The target was a ChrR-like cupin domain-containing protein from Betaproteobacteria, and the sequence used may represent one domain of it. The site lay mostly on loops, where prolines and other nonpolar residues sat among charged ones, alongside a lysine-rich C-terminal tail.

Target sequence: MKNKLPPIATLAFGVCLTMSAASAAPPGDMVMVTADEVKWADLPLIPGAKLAVLEGKMDKKAPFTARIKLPADAKVPAHWHPGVERVTVLSGTFNYGMGDKLDPEKTSPLGAGSLIVMPPKMRHFGWTKEETVIQINASGPWAFNFVNPADDPRKKK

Starting minibinder, 87 residues: DDYDLDEILENIIDLLKKGGFEADEEALRIFFVQVASIFADNLEDDDDFDELDEELTDYVKKNYKVKDIEEFRERFRENYERFKENR

Backbone model:
Amino acid sequence: MKNKLPPIATLAFGVCLTMSAASAAPPGDMVMVTADEVKWADLPLIPGAKLAVLEGKMDKKAPFTARIKLPADAKVPAHWHPGVERVTVLSGTFNYGMGDKLDPEKTSPLGAGSLIVMPPKMRHFGWTKEETVIQINASGPWAFNFVNPADDPRKKK
Amino acid sequence: DDYDLDEILENIIDLLKKGGFEADEEALRIFFVQVASIFADNLEDDDDFDELDEELTDYVKKNYKVKDIEEFRERFRENYERFKENR
């Protein structure tokens, strides 16, 4: 960090200016993101969870690639999506179940390398014992559509 | 439409404050596609959406750096409408 660096040049991606994809930015439609370039942000709907969008936009009607990092002991309540969702487990174990209410006894442990392809509107839930990273491939708009209103933090006090 | 719009607004603003979106417009947009989903699932009247949209967009304009607030608002509405169609 140097005092004389242009503020605008460091503004949006300051910490990574020299190692940003700016010098290696893909031409046209090509996207390359190495593991250490993944930028995590908080995902407030799931306490302690982080989200990273690797390519595309989750709020646009178009394909995207994103990752969710779930903390240990995370609970993902029953929810659904309008379109097909492809989930790959990259690390840890995602305990996946189908249905209208999270039930830890009705889940299957999916370790690294596992794939789930869910058709539109399939209601599903999950939980973690350890930190778990999943990758999501789908088309936007993508959101948690919680089955039970009590599970939605946007409706709670 | 017997739900309390003021409570809904307050809850969303509280989540915005906890999210730390001040320097990350993309994260803010990702949050708002989630909001569009919950509004589509729970609001019975598009007039209620119009009121919440106005209040939330005004809050975003005052508290966050968004390059094109009109496009931000338009996408929020478009996603709300799309989620309603898919319910």

Every structure and outcome described here came from computer models of the complex, and none was measured.

The starting binder used helices 2 and 4 to meet the target. Both approached target Asp59 and the loop around Pro141, while helix 2 also reached Arg154 and Lys155 in the target's tail. Each design was made from, and compared with, the baseline, meaning the best design up to that point. Mutations always refer to the binder.

## Design 1: p.Arg82Phe

The mutation p.Arg82Phe, in helix 4, gave a large predicted gain. The arginine had rested against target Lys61 and Pro141, placing its positive charge near that of the lysine. Phenylalanine kept both neighbours and added target Pro82 as the binder shifted position. Relief of charge repulsion and the fit of an aromatic ring against prolines probably both contributed. This design became the baseline.

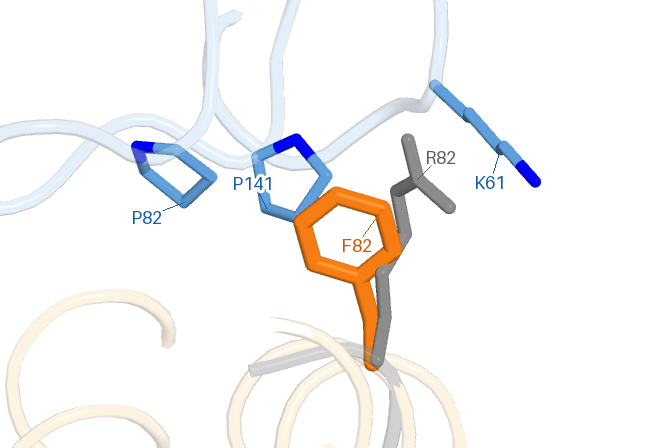
Close-up of p.Arg82Phe, with the old side chain in gray, the new one in orange and target Lys61, Pro82 and Pro141 in blue. Only one of the repeated predictions is pictured each time, with dashes for its possible hydrogen bonds; the text counts only contacts that most of the models share.

## Design 2: p.Arg75Tyr

With p.Arg75Tyr, also in helix 4, the design severely underperformed in silico. The arginine had lain against target Asp59 and Lys60, forming a salt bridge with the aspartate. The variant could not be placed reliably on the target, so its contacts were unknown, but neutral tyrosine could not have preserved that charge pair.

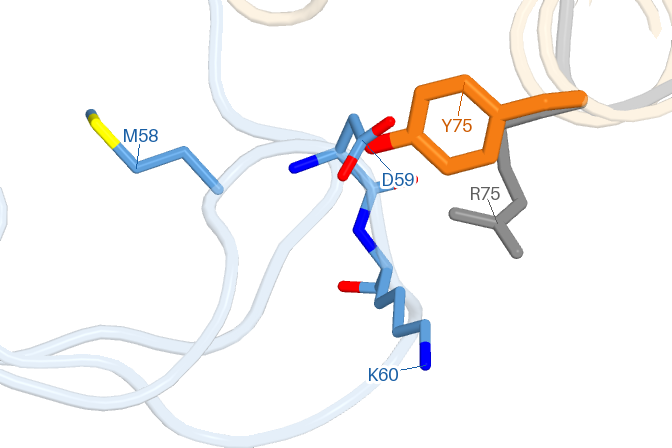
The p.Arg75Tyr variant laid onto the baseline pose, beside target Met58, Asp59 and Lys60.

## Design 3: p.Glu7Asp

In helix 1, p.Glu7Asp left the prediction essentially unchanged and was not kept. Glutamate had formed a salt bridge with target Lys157, whereas the shorter aspartate found no lasting partner. This pairing at the very end of the target chain apparently contributed little.

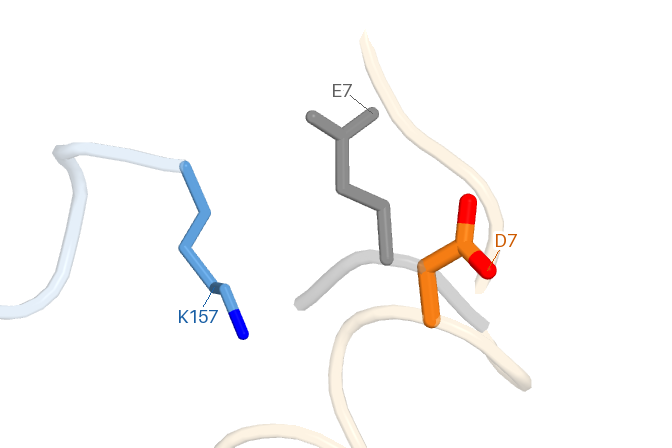
The p.Glu7Asp mutation with target Lys157.

## Design 4: p.Ile30Arg and p.Asn79Met

Together, p.Ile30Arg in helix 2 and p.Asn79Met in helix 4 were expected to hurt greatly. The isoleucine had sat against target Leu51 and Met58, while the asparagine had hydrogen-bonded to the backbone of target Asp59 and touched Pro141. No dependable complex emerged. A charge among nonpolar residues, a lost hydrogen bond, or both could have been responsible.

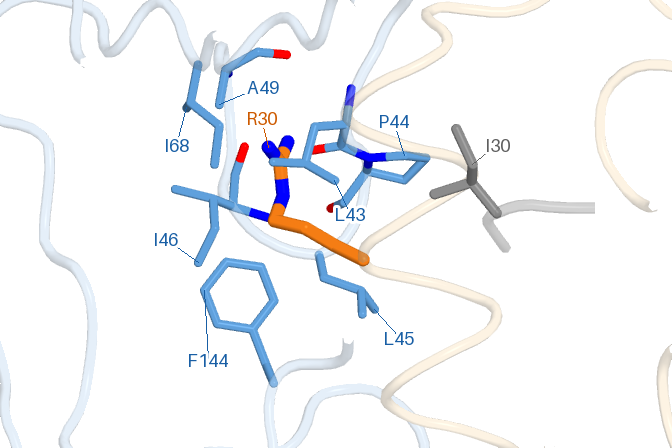
The p.Ile30Arg mutation overlaid on the baseline pose, with target residues including Leu43, Pro44, Leu45 and Phe144.

## Design 5: p.Asn79Ile

A large predicted loss followed from p.Asn79Ile alone, and the binder's placement became uncertain. Isoleucine offered a nonpolar surface that might have suited target Pro141, but it lacked the amide that had bonded to the backbone of target Asp59. That polar contact seemed important.

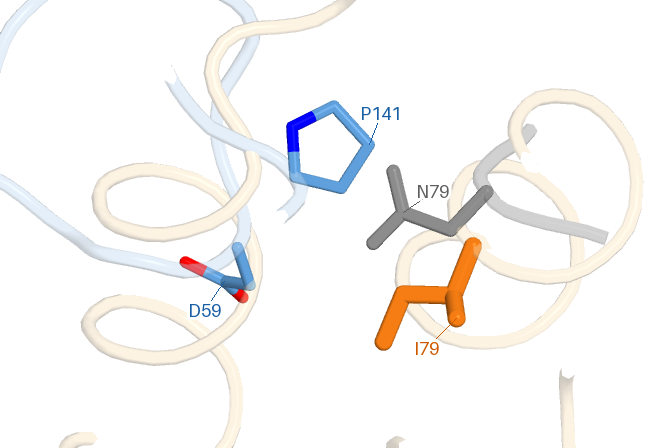
The p.Asn79Ile variant superposed on the baseline pose, near target Asp59 and Pro141.

## Design 6: p.Val33Trp

The helix 2 mutation p.Val33Trp underperformed by a wide margin in silico. Valine had fitted against target Asp59 and Pro141, and with tryptophan the model found no trustworthy arrangement. The bulky indole probably needed more room than this part of the interface allowed.

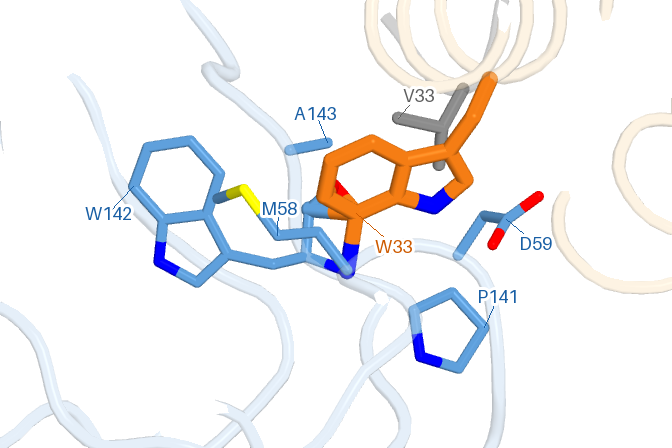
The p.Val33Trp mutation among target Met58, Asp59, Pro141, Trp142 and Ala143.

## Design 7: p.Glu7Asp and p.Arg29Leu

Combining p.Glu7Asp with p.Arg29Leu, in helix 2, was neutral in silico, and neither was retained. The old side chains had formed salt bridges with target Lys157 and Asp59, respectively, and neither replacement held a contact. Meanwhile, binder Asn11 and Leu15 picked up target Arg154 and Pro153. Either the bridges were dispensable or these new contacts compensated.

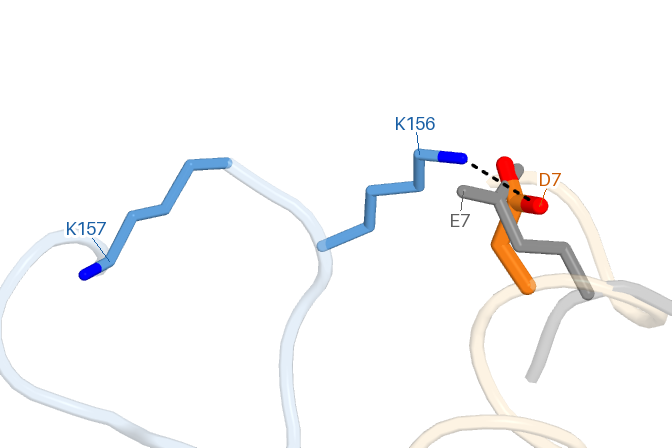
The p.Glu7Asp mutation beside target Lys156 and Lys157.

## Design 8: p.Arg29Phe and p.Phe82Glu

The pair p.Arg29Phe and p.Phe82Glu produced a predicted loss. Binder position 29 gave up its salt bridge with target Asp59. Binder Glu82 formed one with target Lys61 but lost the ring's contact with target Pro82. Since design 7 had tolerated removal of the arginine, the missing ring was the likelier cause, although neither mutation was tested alone.

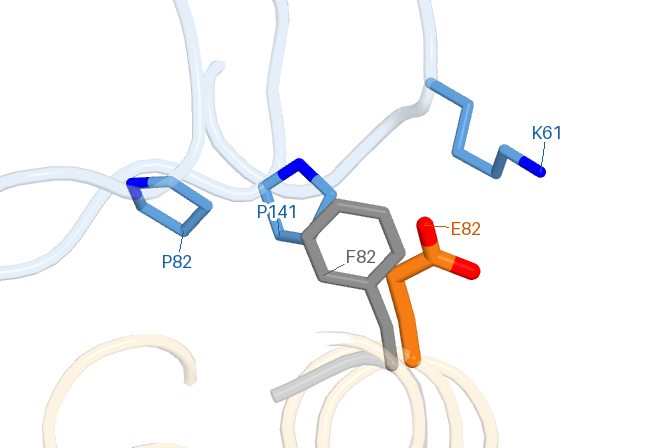
The p.Phe82Glu mutation with target Lys61, Pro82 and Pro141.

## Design 9: p.Asn79Ala

Shortening the side chain with p.Asn79Ala was expected to hurt badly, and no reliable binding mode was found. Alanine was too small for crowding to be a plausible explanation. Like isoleucine and methionine, however, it could not replace the asparagine's hydrogen bond to the backbone of target Asp59, which suggested a common cause.

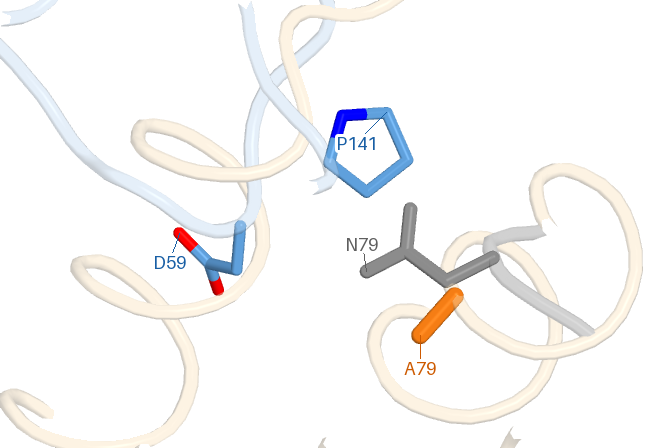
The p.Asn79Ala variant laid onto the baseline pose, with target Asp59 and Pro141.

## Design 10: p.Ile30Leu and p.Asn42His

Two helix 2 mutations, p.Ile30Leu and p.Asn42His, brought a large predicted loss. Leucine only grazed target Leu51, Met58 and Trp142, where isoleucine had packed against the first two. Histidine lost the asparagine's hydrogen bond and packing with target Lys155. The binder also moved, and its Gln34 lost contact with target Ala143. The effects of the two mutations could not be separated.

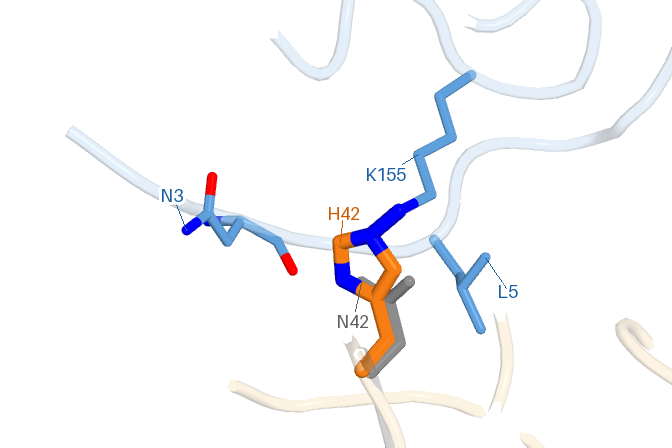
The p.Asn42His mutation, with the old binder laid onto the new pose and target Asn3, Leu5 and Lys155 drawn.

## Design 11: p.Asn11Ile and p.Arg87Asn

The design carrying p.Asn11Ile in helix 1 and p.Arg87Asn at the C terminus underperformed in silico. Binder Asn11 had hydrogen-bonded to the backbone of target Lys156, whereas isoleucine made no stable contact. In a shifted pose, binder residue 87 exchanged a backbone hydrogen bond with target Lys121 for packing against target Trp80 and a bond to Asn145. The new contacts apparently did not make up for those lost.

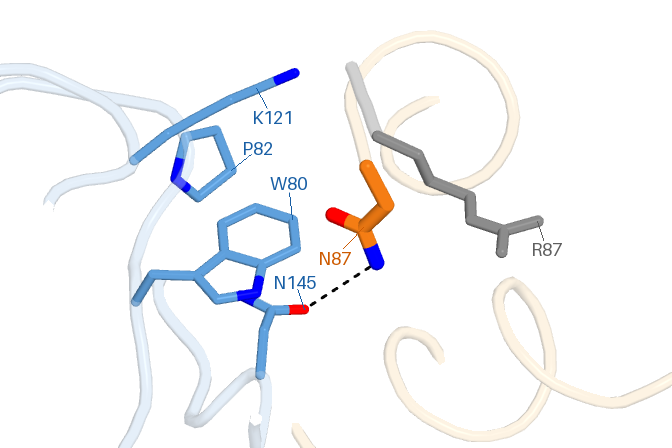
The p.Arg87Asn mutation near target Trp80, Pro82, Lys121 and Asn145.

## Design 12: p.Asn11Asp and p.Phe83Trp

Pairing p.Asn11Asp with p.Phe83Trp, in helix 4, led to a steep predicted loss. Aspartate lost the bond to the backbone of target Lys156 and merely brushed Arg154. Tryptophan kept the phenylalanine's contacts with target Pro82, Pro141 and Ala143 and added Asn145. The contacts cast more suspicion on the aspartate, without clearing the larger ring.

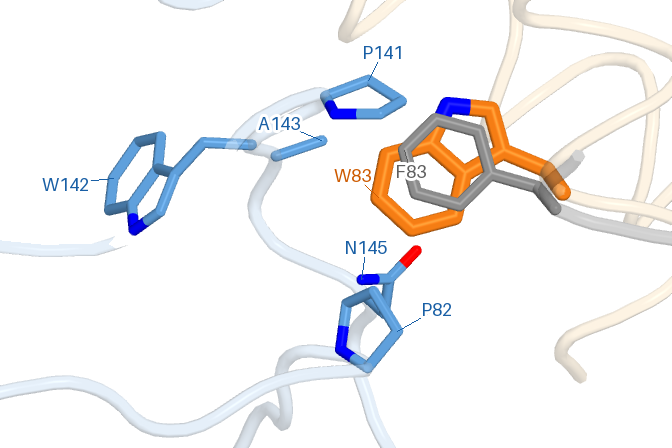
The p.Phe83Trp mutation among target Pro82, Pro141, Trp142, Ala143 and Asn145.

## Design 13: p.Gln34Tyr

In helix 2, p.Gln34Tyr was expected to hurt. Glutamine had touched target Leu45, Ala143 and Phe144, bonded to the Phe144 backbone, and used its own backbone to bond with target Arg154. Tyrosine retained only Leu45 and added a hydrogen bond to target Asp152. A slim, flexible amide probably suited the target's backbone here better than a rigid ring.

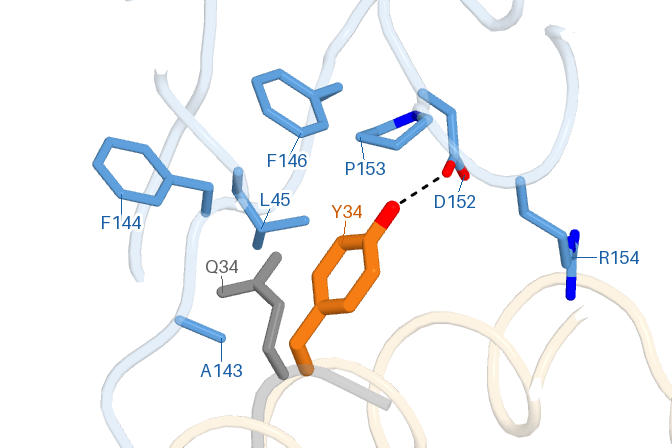
The p.Gln34Tyr mutation with target residues including Leu45, Ala143, Phe144, Asp152 and Arg154.

## Design 14: p.Asn42Val

With p.Asn42Val, the design strongly outperformed the baseline in silico and replaced it. Valine lost the asparagine's hydrogen bond to target Lys155 and scarcely reached that residue, so its own contacts did not explain the result. The benefit may have been indirect: binder Asp41 now formed a salt bridge with target Lys155, and binder Gln34 traded packing against target Phe144 for a hydrogen bond to the Trp142 backbone.

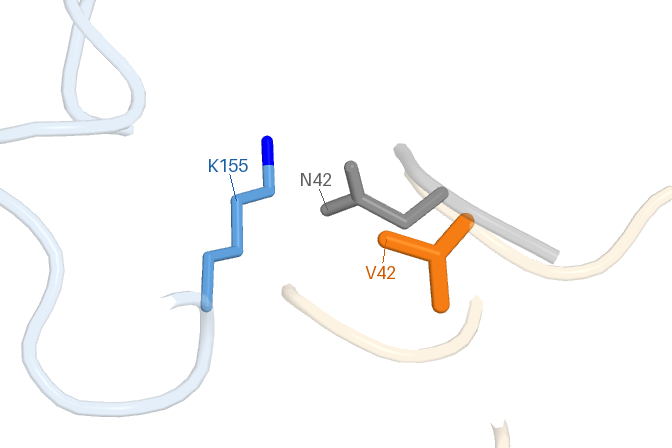
The p.Asn42Val mutation beside target Lys155.

## Design 15: p.Gly20Lys and p.Ile30Val

The loop mutation p.Gly20Lys, together with p.Ile30Val, yielded a predicted gain, and both were carried forward. Binder position 20 had no persistent target contact before or after, while valine kept the isoleucine's packing against target Leu51 and Met58. Elsewhere, binder Glu10 gained a salt bridge with target Lys157, and binder Glu26 met target Val53. Slightly different seating may have helped, but neither mutation could be credited individually.

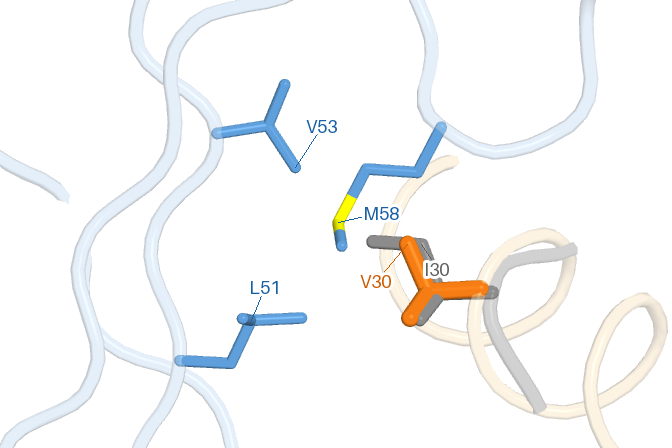
The p.Ile30Val mutation with target Leu51, Val53 and Met58.

## Design 16: p.Asn11Asp

On its own, p.Asn11Asp caused a large predicted loss. In this baseline, the asparagine had bonded to the backbones of target Arg154 and Lys156, whereas aspartate made only glancing contact with Arg154. Binder Tyr3, Glu10 and Leu15 also lost contacts. An amide can donate hydrogen bonds to backbone carbonyls, while a carboxylate or hydrocarbon cannot, which may also help explain designs 11 and 12.

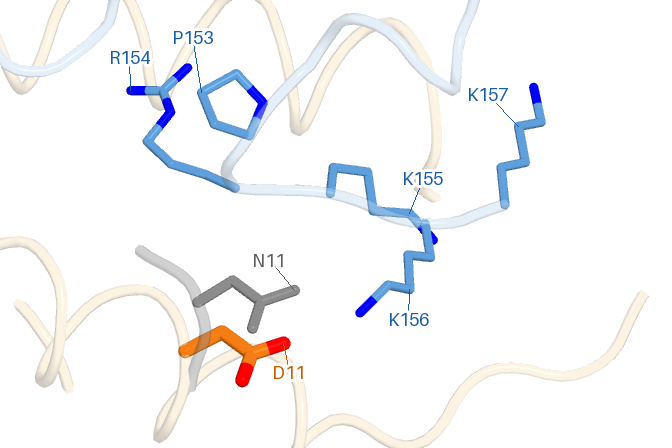
The p.Asn11Asp mutation alongside target Pro153 through Lys157.

## Design 17: p.Phe83Ile

The prediction held about level with p.Phe83Ile, which was not adopted. Phenylalanine had touched target Pro82, Pro141 and Ala143, but isoleucine reached only Pro141. Binder Phe82 and Asn86 also lost contacts. The thinner interface did not explain the unchanged outcome, though nonpolar contact with target Pro141 may have sufficed.

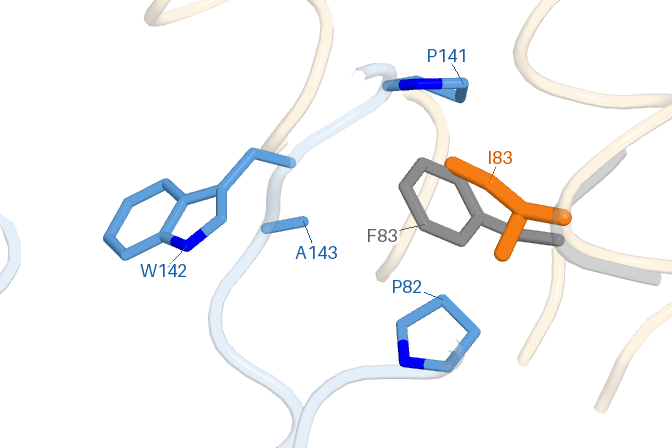
The p.Phe83Ile mutation near target Pro82, Pro141, Trp142 and Ala143.

## The resulting binder

Design 15 was the best overall, far outperforming the start in silico with a confidently modelled interface. It carried p.Gly20Lys, p.Ile30Val, p.Asn42Val and p.Arg82Phe.

Final sequence: DDYDLDEILENIIDLLKKGKFEADEEALRVFFVQVASIFADVLEDDDDFDELDEELTDYVKKNYKVKDIEEFRERFRENYEFFKENR

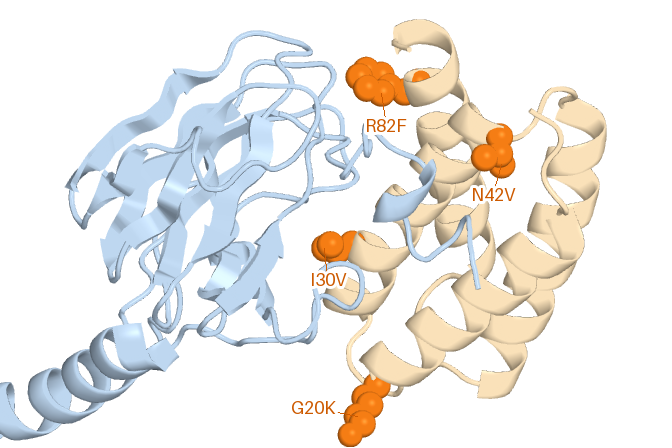
The whole final complex, with the target in pale blue, the binder in pale orange and side chains that differ from the start as orange spheres.

The predictions favored a binder that gripped the backbone of the target's loops with amide side chains. Binder Asn79 served this role at target Asp59, binder Gln34 at target Trp142 and Phe144, and binder Asn11 at target Arg154 and Lys156. Every design that replaced one of these amides underperformed.

Nonpolar contacts appeared to need matching sizes. The models favored an aromatic ring at binder position 82, against the target's prolines, and compact branched residues at binder positions 30 and 33. Binder position 83 accepted phenylalanine or isoleucine, and position 42 preferred valine to asparagine, perhaps indirectly. Among the binder's charged residues, Arg75 seemed worth keeping opposite target Asp59, whereas the salt bridges of binder Glu7 and Arg29 appeared optional.

The predictions argued against tryptophan at binder position 33, tyrosine at 34 or 75, aspartate at 11 and nonpolar residues at 79. They also disfavored arginine at 82 and, less certainly because the mutations came in pairs, glutamate at 82 and arginine at 30.